Student: The target is a mannosyl-glycoprotein endo-beta-N-acetylglucosamidase-like domain-containing protein from Akkermansiaceae, possibly just one domain of it: MRVTMTILTGLMMVLTAHSEIVTALRPAIREAAAKNGVDPVLMEAIIRYESANATSSAARRKNNLAGIMGSRGQRRYESKEACVEDLAQLLAKYRAKGRVTLVQISRAYCSSHQKWVSRVSSTMASIRNGKWGEYK

The starting binder is a nanobody: QVQLVETGGGLVQPGGSLKLSCAASGSISDFFYLGWYRQAPGKQRELVATMLSDGYTYSEDSVKGRFTISRDNAKNTVYLQMNSLKPEDTAVYYCNAIGDGDYGGDYWGQGTQVTVSS

Computed backbone of the complex, before any changes:
Amino acid sequence: MRVTMTILTGLMMVLTAHSEIVTALRPAIREAAAKNGVDPVLMEAIIRYESANATSSAARRKNNLAGIMGSRGQRRYESKEACVEDLAQLLAKYRAKGRVTLVQISRAYCSSHQKWVSRVSSTMASIRNGKWGEYK
Amino acid sequence: QVQLVETGGGLVQPGGSLKLSCAASGSISDFFYLGWYRQAPGKQRELVATMLSDGYTYSEDSVKGRFTISRDNAKNTVYLQMNSLKPEDTAVYYCNAIGDGDYGGDYWGQGTQVTVSS
Repeated sequence: MRVTMTILTGLMMVLTAHSEIVTALRPAIREAAAKNGVDPVLMEAIIRYESANATSSAARRKNNLAGIMGSRGQRRYESKEACVEDLAQLLAKYRAKGRVTLVQISRAYCSSHQKWVSRVSSTMASIRNGKWGEYK
Repeated sequence: QVQLVETGGGLVQPGGSLKLSCAASGSISDFFYLGWYRQAPGKQRELVATMLSDGYTYSEDSVKGRFTISRDNAKNTVYLQMNSLKPEDTAVYYCNAIGDGDYGGDYWGQGTQVTVSS
């Protein structure tokens, strides 16, 4: 008898829900991008890289999907959607200061900018190639 | 360098319609963001409607249901269809496009005046 069938089905449902957390945020990402003049694929790539696809401690405990720092460490958000809006506003602020390429953004965003550029760039390509489903 | 040129502004009565056009000197398919903004005298520029490269559109509440952003990639032109115009829609309307790669940067047109008055 397969006592594990119920457990396996429940695990697959839980894993599916966790693996799709960022995909489920796409409506919020698209709206924040449209309001702030930022690329939604770039936003999703930053979110996926910085939060390890929403599995990081900061993503779970602080709703911080983007590694955004405040005066007292990583910022805490009341929701993941609030973090998405803050990321869009931060990128728009960078654009206003002339930081529009991944290299330019990385110099303000992360001290390990070469690795960041490589990882975010490859993640953007994966999103465009439909790794987590098509944007529609 | 990309140039954006707005046309189609003018004087219109309340309840009337106008269609603004924004002609780009390059391919608009290279921009991930296309938008219309407006600025009334003595006020800050405000967002009106935007379109992402995948066709997603956003409109501010004050114009939702009345204004529609669209594009024609073959003509490299972005449009703003403005229906049921009100005096508070009186402003200079600006086209905005943002891209990367060969068309990297944040581009703005010179604006076109829309005046809604009886």

How does it sit on the target?

Tutor: Nothing here is measured in a lab: the structures are predicted, and each effect is judged by how the model rates the interface. Numbering runs sequentially along each chain, without an antibody scheme.

The nanobody covers a target helix and the loop after it. In CDR2, L52, Y56 and Y58 gather around target A34, T50 hydrogen-bonds to that alanine's backbone, and D54 forms a salt bridge with target R30. Framework L47 rests against target K35. In CDR1, F32 lies on target V38 and D39, while Y33 touches target A34 and G37 and hydrogen-bonds to the A34 backbone. In CDR3, I98 meets target G37 and R95, D100 sits near target D39, and D106 pairs with target R95.

Student: What happens with F32Y and T50E together?

Tutor: This mutant scores far below the start, which remains our baseline. It has no reliable placement, so its new contacts are unknown. Glutamate may be too long to replace T50's hydrogen bond, or the added hydroxyl may suit the target loop poorly.

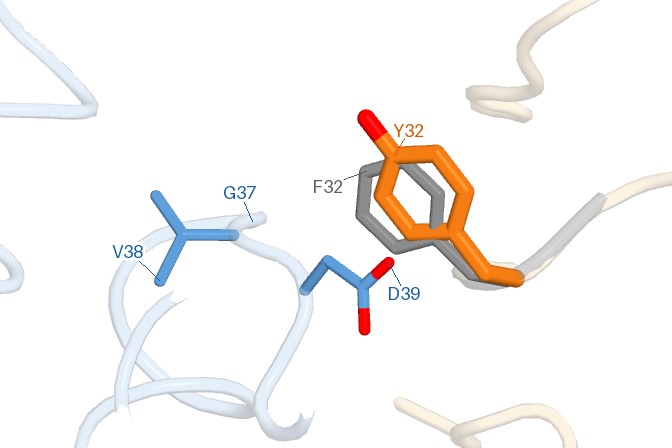
F32Y, overlaid on the earlier pose near target G37, V38 and D39, with the old side chain gray, the new one orange and target residues blue. In every panel, a dashed line is a polar contact in that particular model; only those that persist from model to model count as bonds in the text.

Student: And F32I with D106E?

Tutor: The pair is computed to be strongly unfavorable, and the model cannot settle on a pose. Isoleucine removes the flat ring lying on target V38 and D39, while glutamate keeps the charge facing target R95 but lengthens its reach. Either could be responsible.

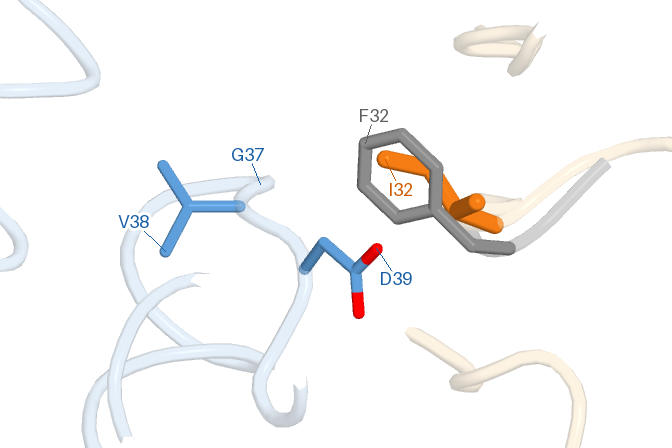
F32I beside target G37, V38 and D39.

Student: How about L52V with D106N?

Tutor: It scores far below the baseline, again without a dependable pose. Binder L52 nestles among target R30, A33, A34 and P40, a patch that shorter valine may not fill. Asparagine also removes the charge behind the salt bridge to target R95, so the cause is unresolved.

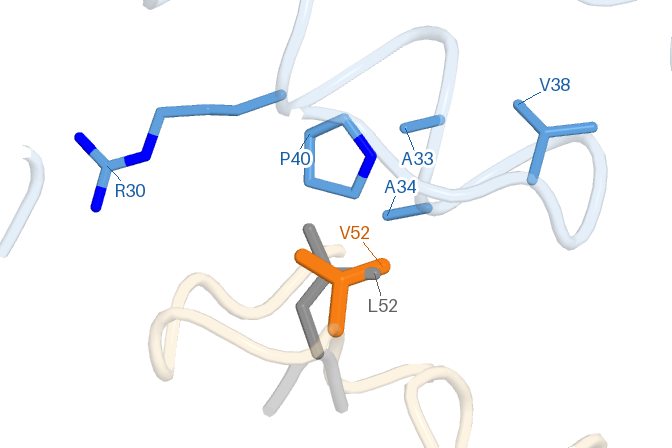
L52V among target R30, A33, A34, V38 and P40.

Student: What do I98R and D100Y do in CDR3?

Tutor: This mutant scores above the start and becomes the baseline. R98 keeps the contact with target G37 and adds a hydrogen bond to its backbone, despite lying near positively charged target R95. Y100 only grazes target D39 and R128, but it removes a negative charge beside D39. Binder F32 also gains contact with target R95. The new bond and the relieved repulsion are both plausible contributors.

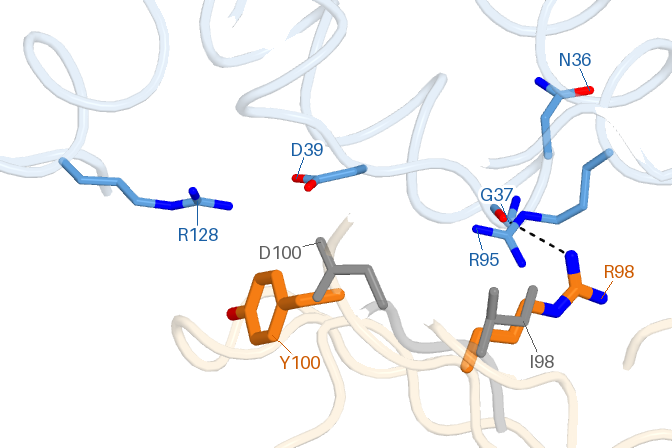
I98R and D100Y with target N36, G37, D39, R95 and R128.

Student: What about Y33F alone?

Tutor: It is computed to be favorable and is carried forward. In the baseline it is made from, Y33 no longer shows its starting hydrogen bond, and both rings touch target A34 and G37. The contacts don't explain the gain, though shedding an unpaired hydroxyl may make the ring easier to bury.

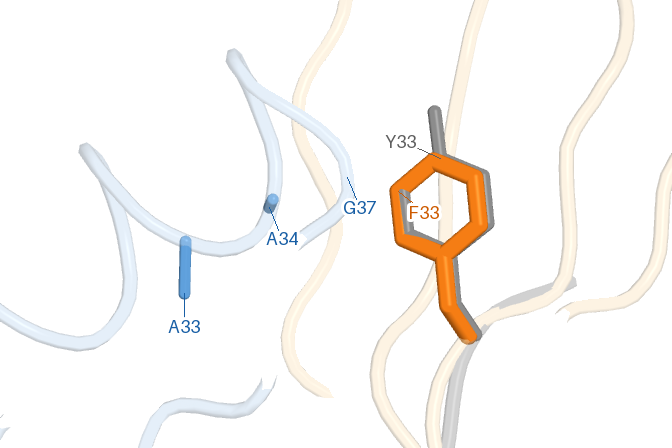
Y33F next to target A33, A34 and G37.

Student: And F33I with G104I?

Tutor: That scores above the baseline, and both substitutions are kept. I33 touches target A34 and G37 as the ring does. In CDR3, glycine's backbone hydrogen bond to target R95 gives way to isoleucine lying against target V100 and T101, and binder F32 loses touch with R95. The added nonpolar contact may help, but neither substitution is tested alone.

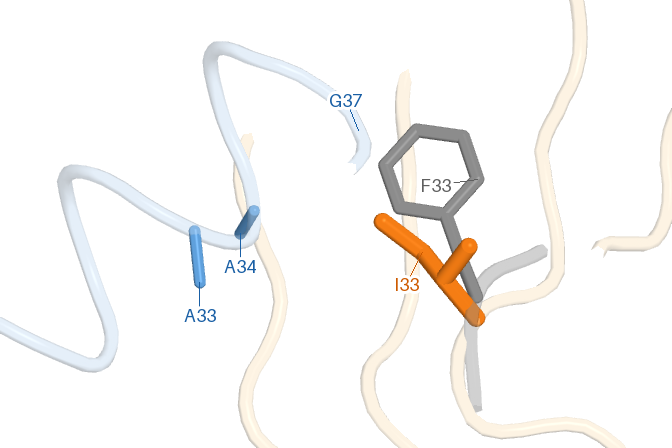
F33I facing target A33, A34 and G37.

Student: How does Y58E fare in CDR2?

Tutor: It scores far below the baseline. Like tyrosine, E58 reaches target A34 and K35, but it brings a negative charge close to target E31. Binder L47 loses target K35, while D54 picks up target K136. Repulsion may compound the loss of the ring.

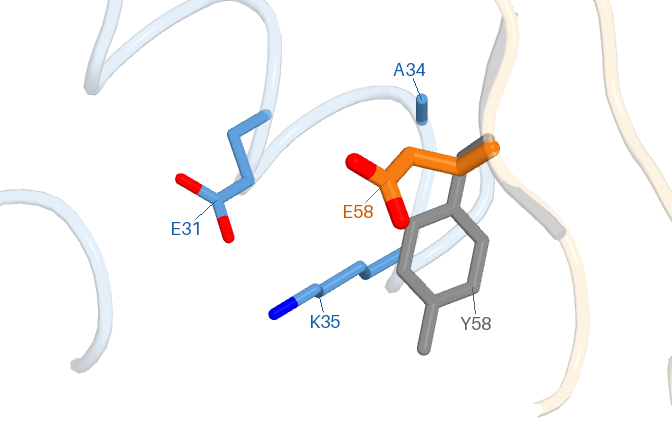
Y58E with target E31, A34 and K35.

Student: What does R98Y do?

Tutor: The substitution is computed to be unfavorable. Tyrosine lies against target V38 and R95 without arginine's hydrogen bond to the target G37 backbone. The nanobody shifts: its I33 moves from target A34 to V38, D39 and P40, and its F32 loses target V38 and D39. That bond may help hold the binder in register.

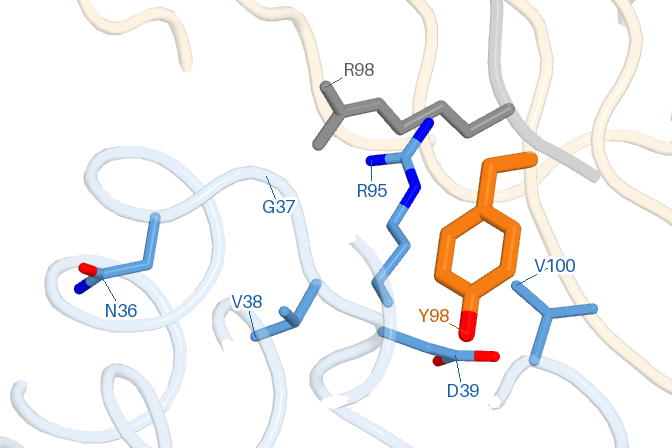
R98Y near target G37, V38 and R95.

Student: And Y58D?

Tutor: This mutant scores far below the baseline. Aspartate still touches target A34 and K35, though binder I33 loses A34. No close like-charge pairing appears this time, which suggests that losing tyrosine's broad surface matters in itself.

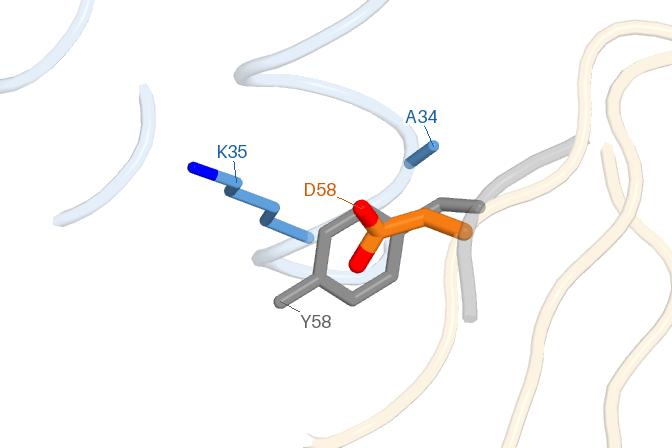
Y58D against target A34 and K35.

Student: What about Y58N with Y100F?

Tutor: Together they are computed to be strongly unfavorable. N58 retains target A34 and K35, and F100 rests on target R128, which tyrosine only brushes. But the pose moves, separating binder I33, L47 and L52 from target A34, K35 and A33, respectively. The other substitutions at 58 make asparagine the likelier cause, without clearing F100.

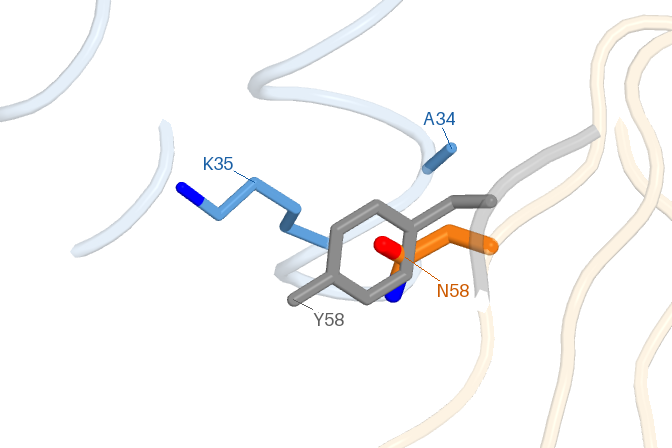
Y58N beside target A34 and K35.

Student: How do R98L and Y100N turn out?

Tutor: They score below the baseline. Leucine keeps target R95 but cannot make arginine's hydrogen bond to target G37, and N100 only skims target R128. Binder Y37 and N96 gain hydrogen bonds to target R95, yet binder F32, I33 and L47 lose target V38, A34 and K35, respectively. As with R98Y, the missing backbone bond may matter, although Y100N could contribute.

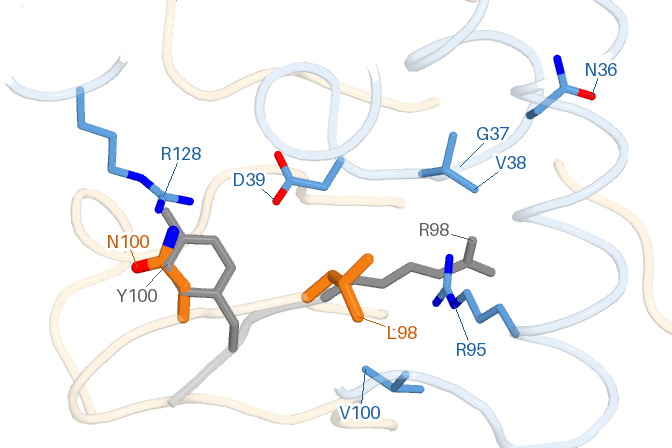
R98L and Y100N around target G37, D39, R95 and R128.

Student: What happens with L52Y?

Tutor: It is computed to be highly unfavorable, leaving no trustworthy pose. Leucine fits against target R30, A33, A34 and P40, so a reasonable inference is that this patch cannot accommodate a larger, rigid ring with a polar tip.

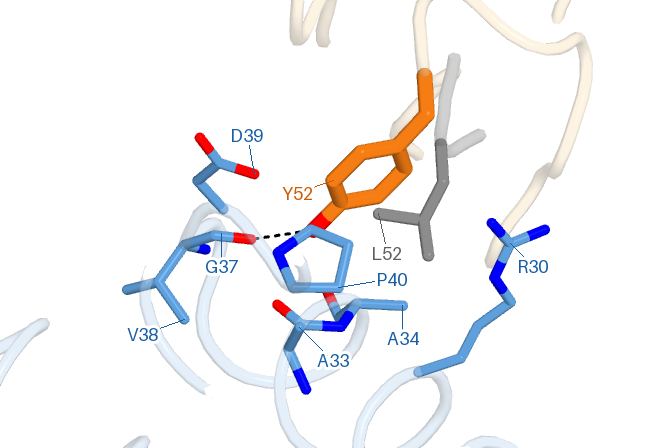
L52Y amid target R30, A33, A34 and P40.

Student: And F32W with D54T?

Tutor: The mutant scores below the baseline. Tryptophan extends F32's contacts to target G37 and R95, and binder Y100 gains a hydrogen bond to target D39. However, T54 touches target K136 in place of the salt bridge to R30, and binder I33 and L52 lose target A34 and A33, respectively. Extra contact on the loop may not repay those losses on the helix.

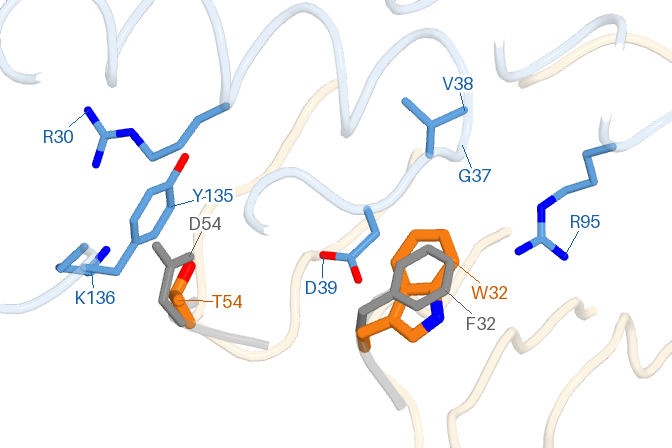
F32W and D54T with target R30, G37, V38, D39, R95 and K136.

Student: What about L52T with I104S?

Tutor: That scores far below the baseline. Threonine keeps target A34 and P40 but loses R30 and A33. Serine gives up target V100 and T101 and finds no lasting partner, while binder I33 loses target A34. Both substitutions shrink a nonpolar side chain and add a hydroxyl, so both may cost useful packing.

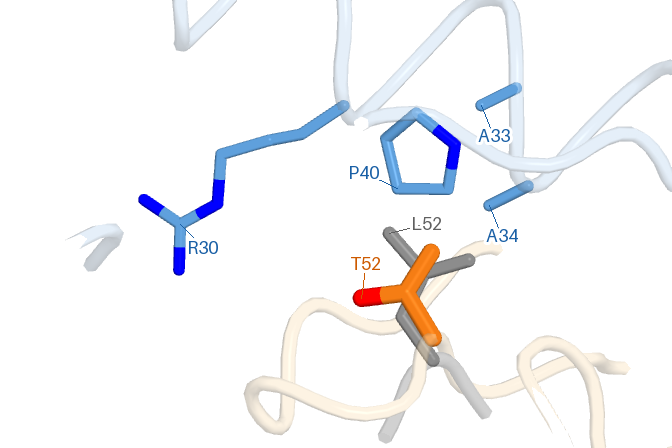
L52T near target R30, A33, A34 and P40.

Student: How does Y58M do?

Tutor: It is computed to be unfavorable, though less so than the acidic replacements. Methionine touches target A34 and K35 just as tyrosine does, so the contacts alone don't explain the drop. Its flexible, nonpolar chain may only partly replace a flat ring against alanine and the lysine's hydrocarbon stem.

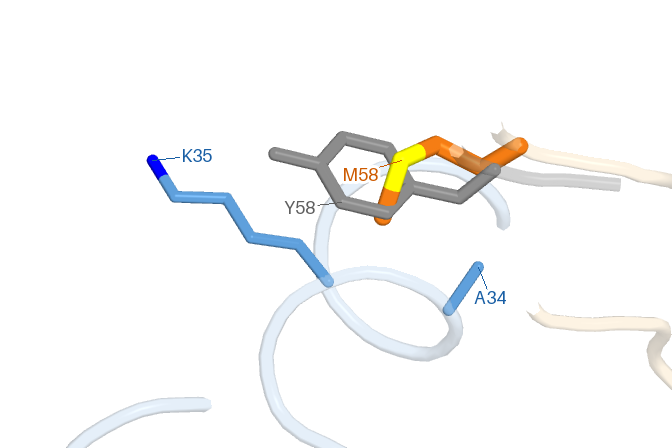
Y58M alongside target A34 and K35.

Student: And F32L with L52F?

Tutor: This pair scores far below the baseline. F52 keeps leucine's target neighbors, while L32 holds target D39 but loses V38. Binder I33 slides from target A34 to V38, and Y58 gains target E31. Binder R98's hydrogen bond and D106's salt bridge both disappear. Reshaping nonpolar side chains seems able to disturb polar contacts elsewhere, though either substitution could be the cause.

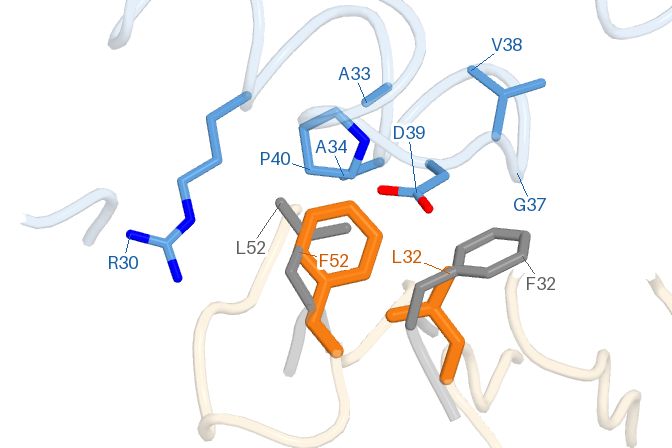
L52F and F32L with target R30, A33, A34, V38, D39 and P40.

Student: Which design is best overall?

Tutor: The one carrying Y33I, I98R, D100Y and G104I scores far above the start and has a confidently predicted interface: QVQLVETGGGLVQPGGSLKLSCAASGSISDFFILGWYRQAPGKQRELVATMLSDGYTYSEDSVKGRFTISRDNAKNTVYLQMNSLKPEDTAVYYCNARGYGDYIGDYWGQGTQVTVSS

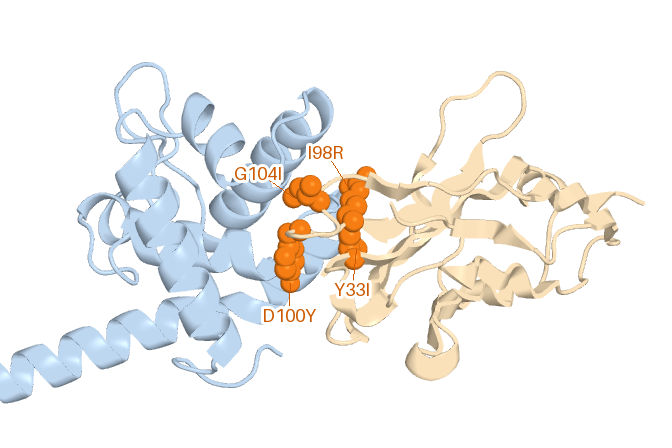
The final complex, with the target pale blue, the binder pale orange and side chains that differ from the start as orange spheres.

Student: What does this target want from a binder?

Tutor: The predictions favor closely fitted nonpolar contact around target A34: leucine at binder position 52, tyrosine at 58 and a hydroxyl-free side chain such as isoleucine at 33. Binder L47 and Y56 also line that helix but are untested. In CDR3, the favored combination is R98 bonding to the target G37 backbone, uncharged tyrosine at 100 near target D39, and isoleucine at 104 against target V100 and T101.

The best design also retains F32 on the target loop, T50's hydrogen bond, and D54 and D106 opposite target R30 and R95, though the evidence for these comes only from paired substitutions. The predictions argue against acidic or small polar residues at binder position 58, rings or shorter branched side chains at 52, and giving up arginine at 98, even when new contacts appear elsewhere.